# Editing an antibody Fv against a bacterial cupin

The target is a bacterial cupin type-2 domain-containing protein.

Target sequence: MTQNLFELPELPLDEELTTVLAGNGTVRVERIVSTGQTSGWYDQEEAEFVALLQGEAELAWSDGGVTRLQEGDTLTIPPHRRHQVSFTSVRPPCVWLCVFWRQGQSDKGATPDD

Starting Fv, with its heavy chain (HC) and light chain (LC) each numbered sequentially: VH: QVQLQESGPGLVKPSETLSLTCTVSGFEVGRYEWHWVRQAPGKGLEWLGVIDHKGNTYYNTPFTSRLTISVDTSKNQFSLKLSSVTAADTAVYYCARQERNYLDHWGQGTLVTVSS VL: EIVLTQSPDFQSVTPKEKVTITCRASQSVLSRLHWYQQKPDQSPKLLIKHAAFPESGIPSRFSGSGSGTDFTLTINSLEAEDAATYYCQQSRNRSWTFGQGTKLEIK

Structure prediction before any mutation:
Amino acid sequence: MTQNLFELPELPLDEELTTVLAGNGTVRVERIVSTGQTSGWYDQEEAEFVALLQGEAELAWSDGGVTRLQEGDTLTIPPHRRHQVSFTSVRPPCVWLCVFWRQGQSDKGATPDD
Amino acid sequence: QVQLQESGPGLVKPSETLSLTCTVSGFEVGRYEWHWVRQAPGKGLEWLGVIDHKGNTYYNTPFTSRLTISVDTSKNQFSLKLSSVTAADTAVYYCARQERNYLDHWGQGTLVTVSS
Amino acid sequence: EIVLTQSPDFQSVTPKEKVTITCRASQSVLSRLHWYQQKPDQSPKLLIKHAAFPESGIPSRFSGSGSGTDFTLTINSLEAEDAATYYCQQSRNRSWTFGQGTKLEIK
């Protein structure tokens, strides 16, 4: 059975829509649709591969940096790197493909890069 | 280390306002989303509401007229006020942090008894 | 309001037993269904997020499955320390709800 990531529900959305597409308990693949929503800050245990398939967005980092994303841009966020989705476009809506996986970490007091 | 700690009076008289504070360490309270959840003695968990990173609040329907959740960034705290309490509001009250769409950090809980 | 109904309400269990707890939603919550463990006199602790993804540090005997309206928490080879009350919680929208709880006790 095939799914089309660009087949969207009725817009605009009241909240960001997240759909789990695949996974096996250690890896999770999500489509995320945003229509101007921003997020609180994340401090997640998983590493995350992000692909912005449509729209424009920004990520803010805890050190004050900002990464602007355009359609087709990708990046990988290490575990515990604190970040926020600080902007998402409305026209066109943002369509994200995100892959999360748990990555080994040091047990000896190391702090994730942020 | 991340810590959430509830504080406030353990005894409140009927018709008065229950007021609790959650003190947060390890996170800036203004950056995250924060919940209150309660548990009446011998009963299950009941979601009360949330304050998001923009200061917007969303309350469980039965509490919309009585519940206020607020943030004090200068003290790194967020608070619960529940007005016009009755004995049915006797419960252990928990504060909790939202990560994504679940609650990954919880306070230890504080019992509030509503009694004359 | 999305109602979560757990089954069973209570189960007396033996160590090493496989235990299955179910959570049924009154309408689809997609995969926004999470499981918490609450031991006596303790705060709830996140076990499983997004229906099937264990939180860090959770023993491998705990697993979750399901999507939409029907969800399952499984404990393979129960240990005595697993005696607790288990709750499902949905976050499909801003109006969150918990299931009524499932209490497991050791025989």

All structures and effects on binding described here come from a computational model, not from measurement.

1. The first candidate carries HC E33Y in CDR-H1, where the glutamate only grazes target G40. Predicted binding is essentially unchanged, and the starting Fv remains the template, the design on which edits are made. The tyrosine engages G40 no better than the glutamate does. Elsewhere, HC H53 loses its hydrogen bonds to target T38 and the G40 backbone, among other small shifts, with no evident net cost.

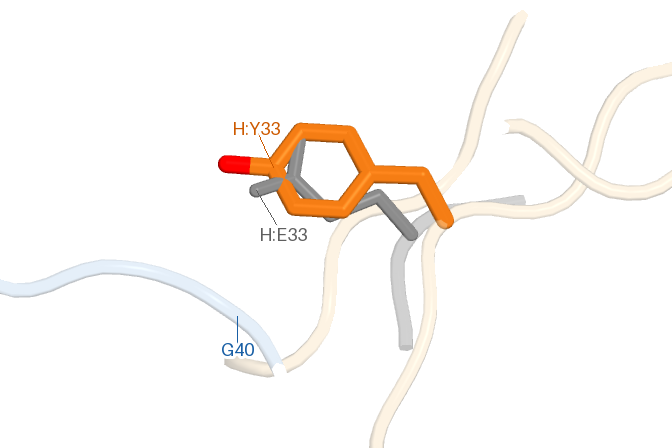
HC E33Y beside target G40, with the old side chain in gray, the new one in orange and the target in blue. In every panel, a dashed line is a polar contact in that particular model; the description keeps to bonds found in a majority of the models.

2. LC R94K alters a CDR-L3 residue whose backbone forms a hydrogen bond with target E15. The candidate performs on a par with the template in silico and is set aside. Lysine keeps the positive charge but makes only marginal contact with E15, which suggests that the lost hydrogen bond contributes little.

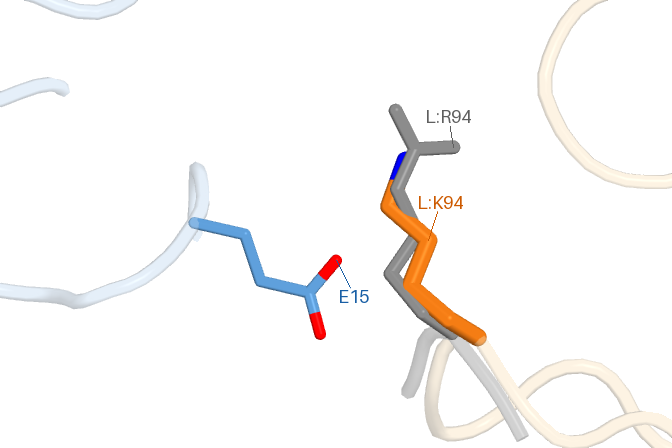
LC R94K and target E15.

3. LC R94S puts a small, neutral side chain at the same position next to target E15. It is neither a better nor a poorer predicted binder, so the arginine stays. Serine also loses the backbone hydrogen bond and hardly reaches E15. In this template, neither length nor charge seems necessary here.

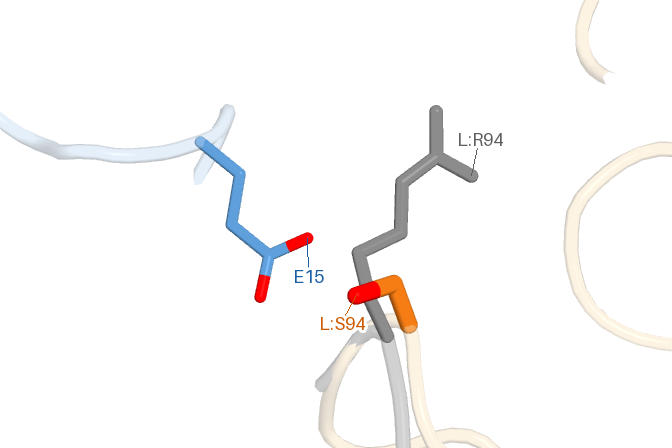
LC R94S and target E15.

4. This candidate combines HC G26Q in CDR-H1 with HC E99V in CDR-H3. The glycine backbone bonds to target R82, while the glutamate lies against target Y42 and D43 and hydrogen-bonds to the D43 backbone. The candidate is predicted to bind more weakly, and neither edit is kept. Glutamine preserves the bond to R82, but valine scarcely meets D43, and HC F27 also loses contact with that residue. The missing glutamate interactions are the likelier cause, although the paired edits leave this uncertain.

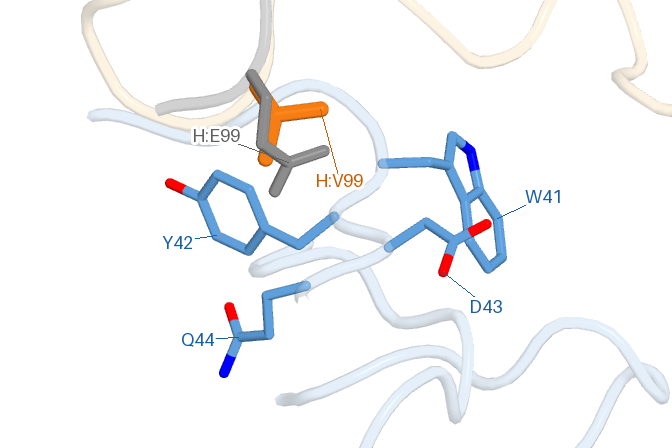
HC E99V with target W41, Y42, D43 and Q44.

5. HC H53S and HC R100I are made together. The CDR-H2 histidine rests on target S39 and G40, hydrogen-bonding to their backbone and to T38. The CDR-H3 arginine lies against target Y42 and F100, hydrogen-bonds to Q44 and forms a salt bridge with E48. The result is a far poorer predicted binder, and the template stands. No reliable bound arrangement emerges, so new contacts cannot be described. Both edits remove side chains with extensive polar interactions, and either or both could be responsible.

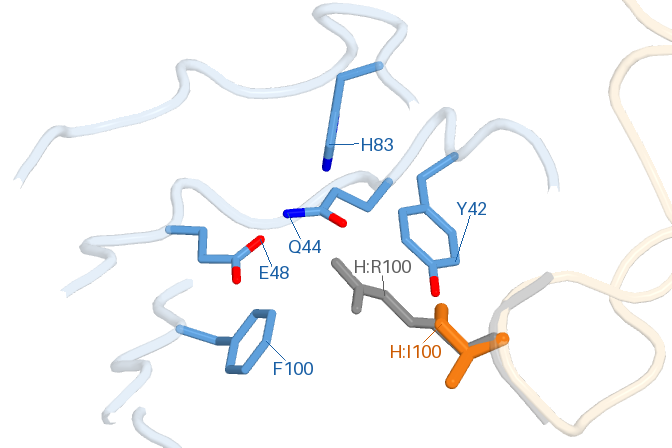
HC R100I laid onto the template's pose, with target Y42, Q44, E48, H83 and F100.

6. HC E99I, on its own, replaces the glutamate that contacts target Y42 and bonds to the D43 backbone. This candidate underperforms in silico by a wide margin and is dropped. The model cannot place it on the target with confidence. Like valine, isoleucine is branched near the backbone and has no polar group, so both probably suit this loop poorly. The contacts do not explain why the loss is larger here.

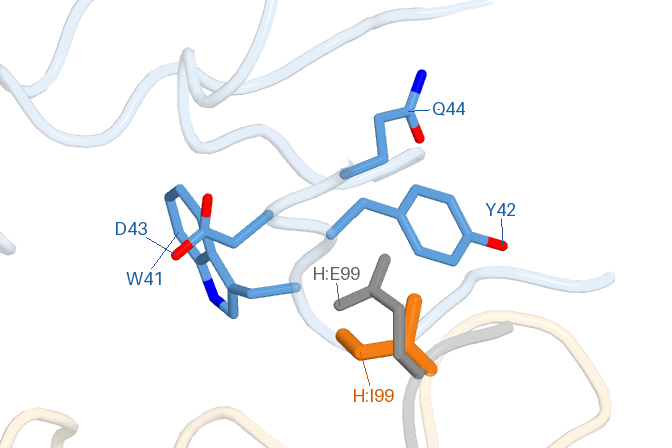
HC E99I with target W41, Y42, D43 and Q44.

7. LC R32Y changes a CDR-L1 arginine that hydrogen-bonds to T18, on a strand of the target. The candidate is predicted to bind more tightly and becomes the template. Tyrosine lies against target L17 and T18 and hydrogen-bonds to the T18 backbone, while LC H50 shifts from target R28 to V20. A rigid ring with a hydroxyl plausibly covers this strand better than a flexible, charged chain does, while still supplying a polar contact.

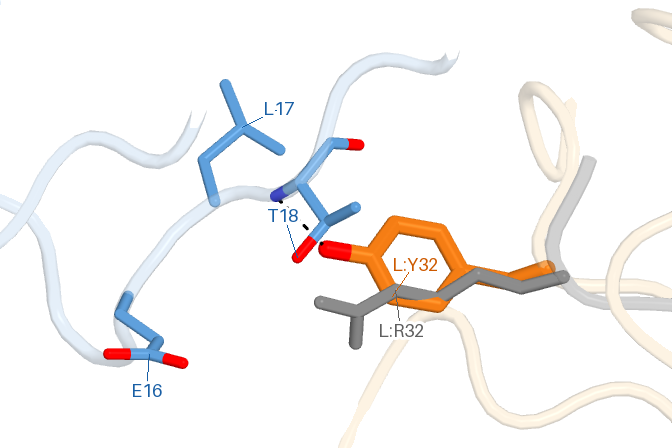
LC R32Y with target E16, L17 and T18.

8. LC Y32N exchanges that tyrosine, seated on target L17 and T18, for a small amide. Binding is predicted to be weaker, so the tyrosine is retained. Asparagine only brushes T18 and reproduces neither the packing nor the backbone bond. Hydrogen-bonding capacity alone appears insufficient without the reach and surface of the ring.

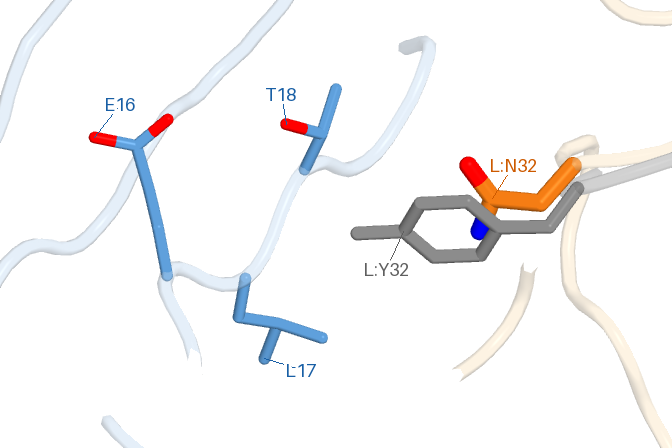
LC Y32N with target E16, L17 and T18.

9. HC H53L substitutes leucine for the histidine that bonds to target T38 and the backbone of S39 and G40. The candidate is predicted to bind much more weakly and is discarded. Leucine still touches G40 but makes none of the hydrogen bonds. Across the interface, LC K49 loses its salt bridge to target E45, and LC S56 its backbone bond to the same residue. The target's T38 to G40 loop probably needs a polar partner, although these distant losses may also contribute.

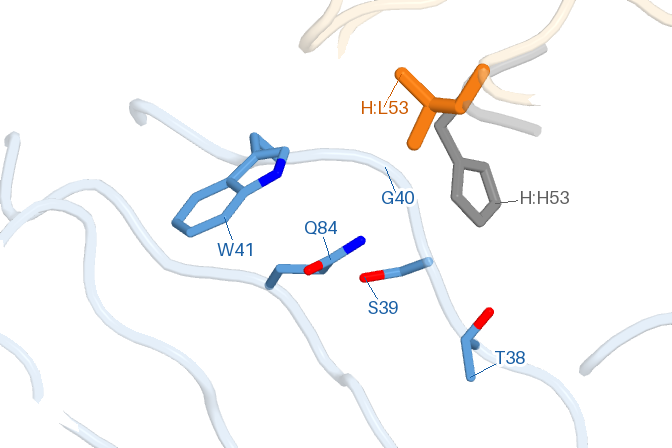
HC H53L with target T38, S39, G40, W41 and Q84.

10. HC R31G removes a CDR-H1 side chain that leans on target W41, at a position also joined to W41 by a backbone-to-backbone hydrogen bond. The candidate outperforms the template in silico and takes its place. The backbone bond survives. HC Y32 now hydrogen-bonds to target R82, while HC G26 lets go of R82 and HC F27 leaves both D43 and R82. Glycine may let the loop settle more favorably, through either its small size or its flexibility.

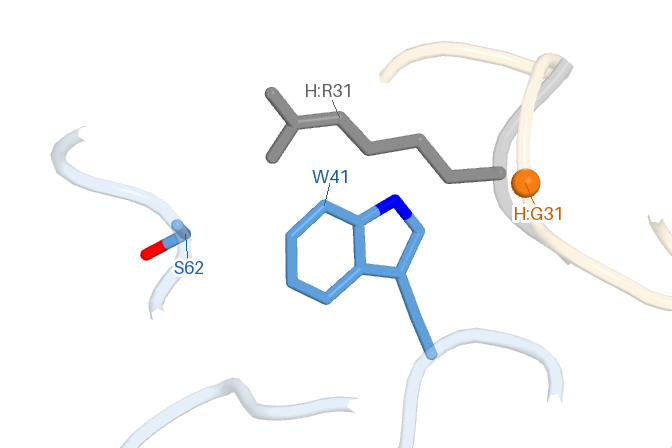
HC R31G with target W41 and S62.

11. HC G31I is paired with LC S31R. The glycine holds the backbone bond to target W41, and the CDR-L1 serine sits against target V20. A much poorer predicted binder results, and both edits are rejected. The model finds no dependable pose. A branched isoleucine could restrict CDR-H1, or a long, charged arginine could crowd the nonpolar V20, but their effects cannot be separated.

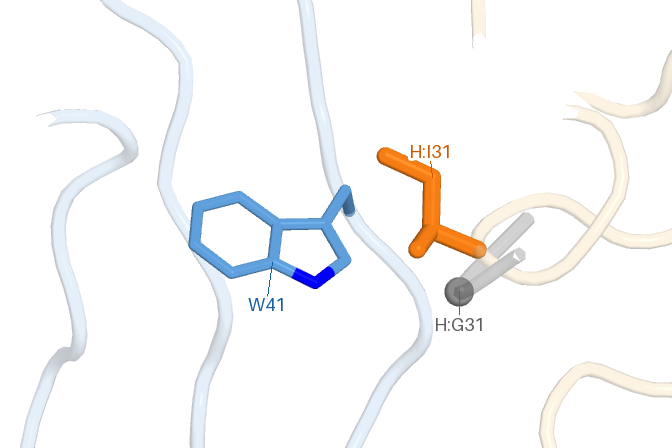
HC G31I and target W41.

12. This candidate carries HC N101H and LC P54R. The CDR-H3 asparagine barely reaches target T18, while the CDR-L2 proline rests on target G25 and bonds through its backbone to R102. The combination is a better predicted binder and becomes the template. Histidine hydrogen-bonds to T18. Arginine keeps the proline's contacts and adds a backbone-to-backbone bond with G25, though it brings a positive charge close to target R102. Neighboring LC F53 shifts onto target T26 and V27. Histidine's longer reach and the backbone NH freed by replacing proline are both plausible contributors, and neither can be credited alone.

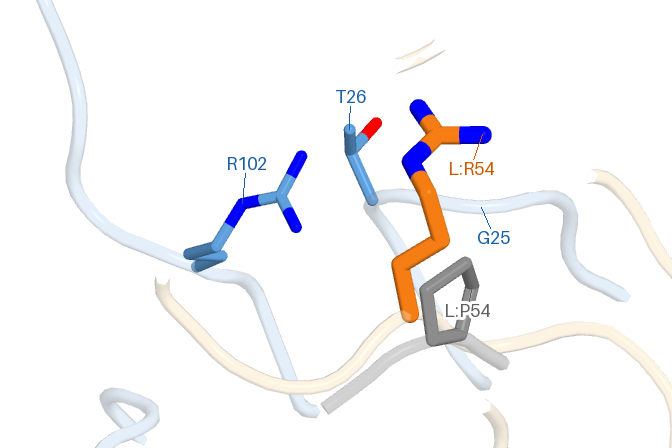
LC P54R with target G25, T26 and R102.

13. LC R54L replaces the new arginine, next to target G25 and R102, with an uncharged side chain. Predicted binding holds about level, and the template keeps arginine. Leucine retains the packing on G25 and the backbone bonds, the like-charge pairing disappears, and HC E28 gains a salt bridge to target R82. That such different side chains perform alike suggests this position works mainly through its backbone.

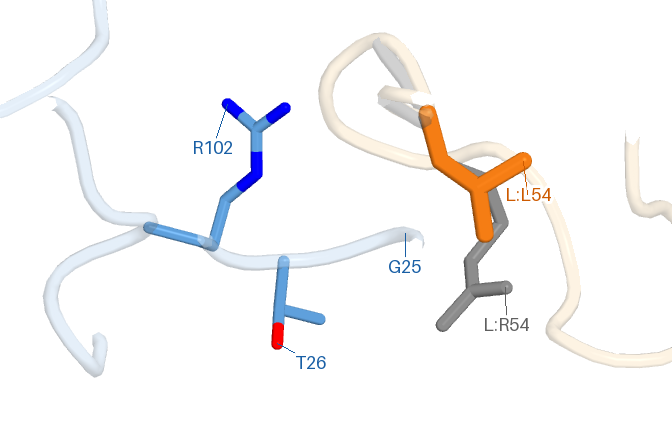
LC R54L with target G25, T26 and R102.

14. HC R100L changes only the arginine that lies against target Y42 and F100 and pairs with Q44 and E48. The candidate underperforms severely in silico and is not kept. Leucine contacts Y42 and Q44 but loses the hydrogen bond, the salt bridge and the packing on F100. The bond from HC H101 to target T18 also disappears. Nonpolar bulk seems inadequate at a site that offers both aromatic surface for arginine's long chain and polar partners for its charged tip, a reading consistent with candidate 5.

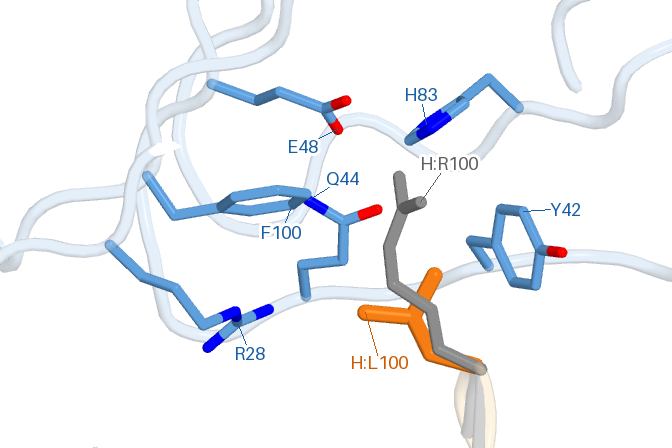
HC R100L with target R28, Y42, Q44, E48, H83 and F100.

15. HC R97Y edits the base of CDR-H3, where the arginine makes glancing contact with target D43. The candidate is predicted to bind about as well as the template, which is retained. Tyrosine merely skims target W41 and D43, and HC F27 regains contact with D43. Neither side chain at HC position 97 appears to engage the target closely enough to matter.

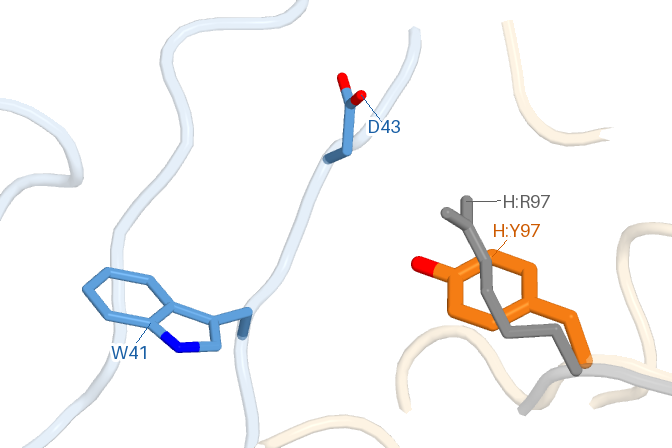
HC R97Y with target W41 and D43.

16. HC Y58H alters a CDR-H2 tyrosine at the fringe of target E15. There is no appreciable change in predicted binding, and the edit is left behind. The smaller histidine has no persistent contact with the target, so the original touch probably counts for little.

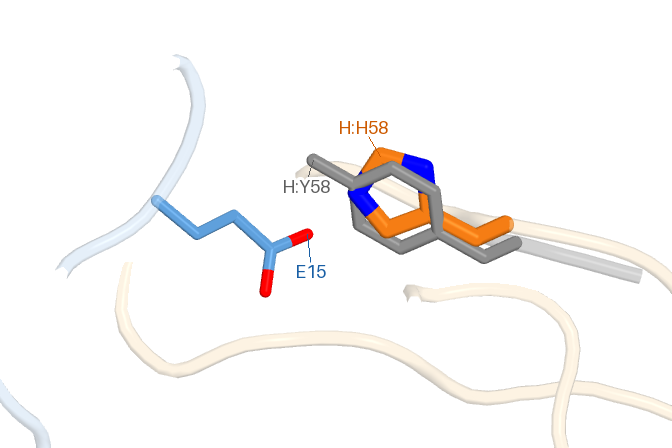
HC Y58H and target E15.

17. LC R92N replaces a CDR-L3 arginine that lightly touches target L17. In silico the candidate matches the template without displacing it. Asparagine makes no lasting target contact, and HC F27 returns to target R82. The position seems peripheral, with little depending on its charge.

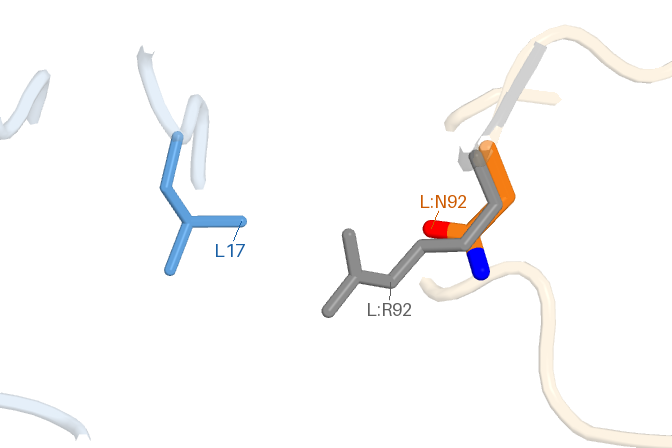
LC R92N and target L17.

18. HC E33D shortens the glutamate that grazes target G40 while preserving its charge. It is a comparable predicted binder, and the template is unchanged. Aspartate has no stable contact with the target, and HC H53 loses its bond to target T38. As in candidate 1, that bond looks dispensable while the histidine still bonds to the loop's backbone.

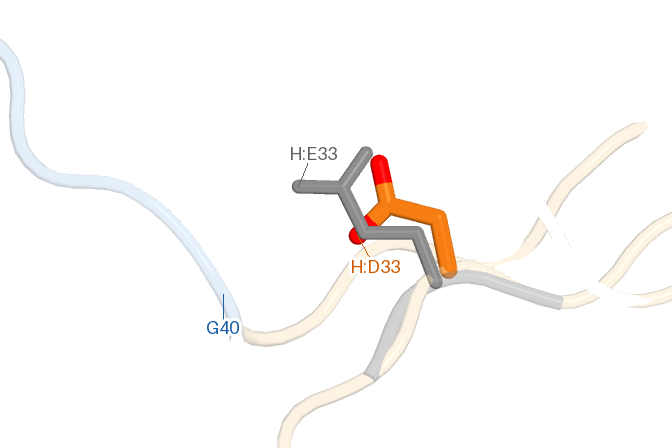
HC E33D and target G40.

The best design overall is candidate 12, which carries HC R31G, HC N101H, LC R32Y and LC P54R. It is predicted to bind far more tightly than the starting Fv, and its interface is modelled with confidence.

Final sequence: VH: QVQLQESGPGLVKPSETLSLTCTVSGFEVGGYEWHWVRQAPGKGLEWLGVIDHKGNTYYNTPFTSRLTISVDTSKNQFSLKLSSVTAADTAVYYCARQERHYLDHWGQGTLVTVSS VL: EIVLTQSPDFQSVTPKEKVTITCRASQSVLSYLHWYQQKPDQSPKLLIKHAAFRESGIPSRFSGSGSGTDFTLTINSLEAEDAATYYCQQSRNRSWTFGQGTKLEIK

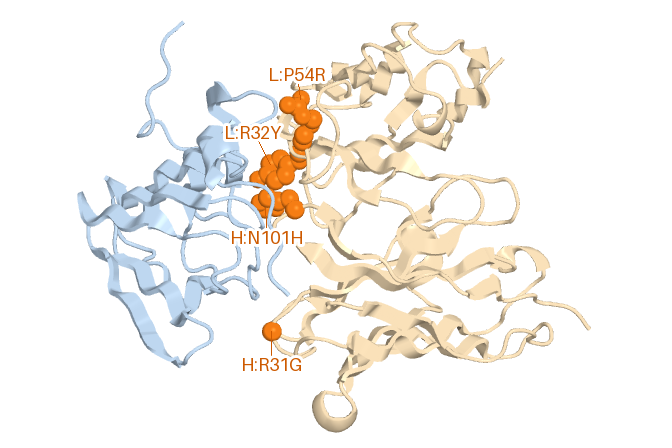
The final complex, with the target in pale blue, the binder in pale orange and the side chains that differ from the start as orange spheres.

Against this target, the predictions favor a polar heavy-chain core facing target residues T38 to E48. HC R100 supplies a long, positive side chain that lies against target Y42 and F100 and reaches Q44 and E48. HC E99 offers a carboxylate to the backbone of target D43, and HC H53 a polar ring to the backbone of target S39 and G40. Aliphatic replacements are best avoided at all three positions, since every candidate carrying one is a poorer predicted binder.

Around that core, the predictions favor tyrosine over arginine or asparagine at LC 32, where it covers target L17 and T18, and glycine at HC 31, backbone to backbone with target W41. They also favor the combination of histidine at HC 101, bonded to target T18, and a non-proline residue at LC 54, where arginine or leucine bonds through its backbone to target G25. Enlarging HC 31 and LC 31 together is strongly disfavored in the one pairing tried. The edits tried at HC 33, 58 and 97 and LC 92 and 94 leave predicted binding about the same, so these positions offer latitude but little evident gain, even though LC R94 forms a salt bridge with target E15 in the final model.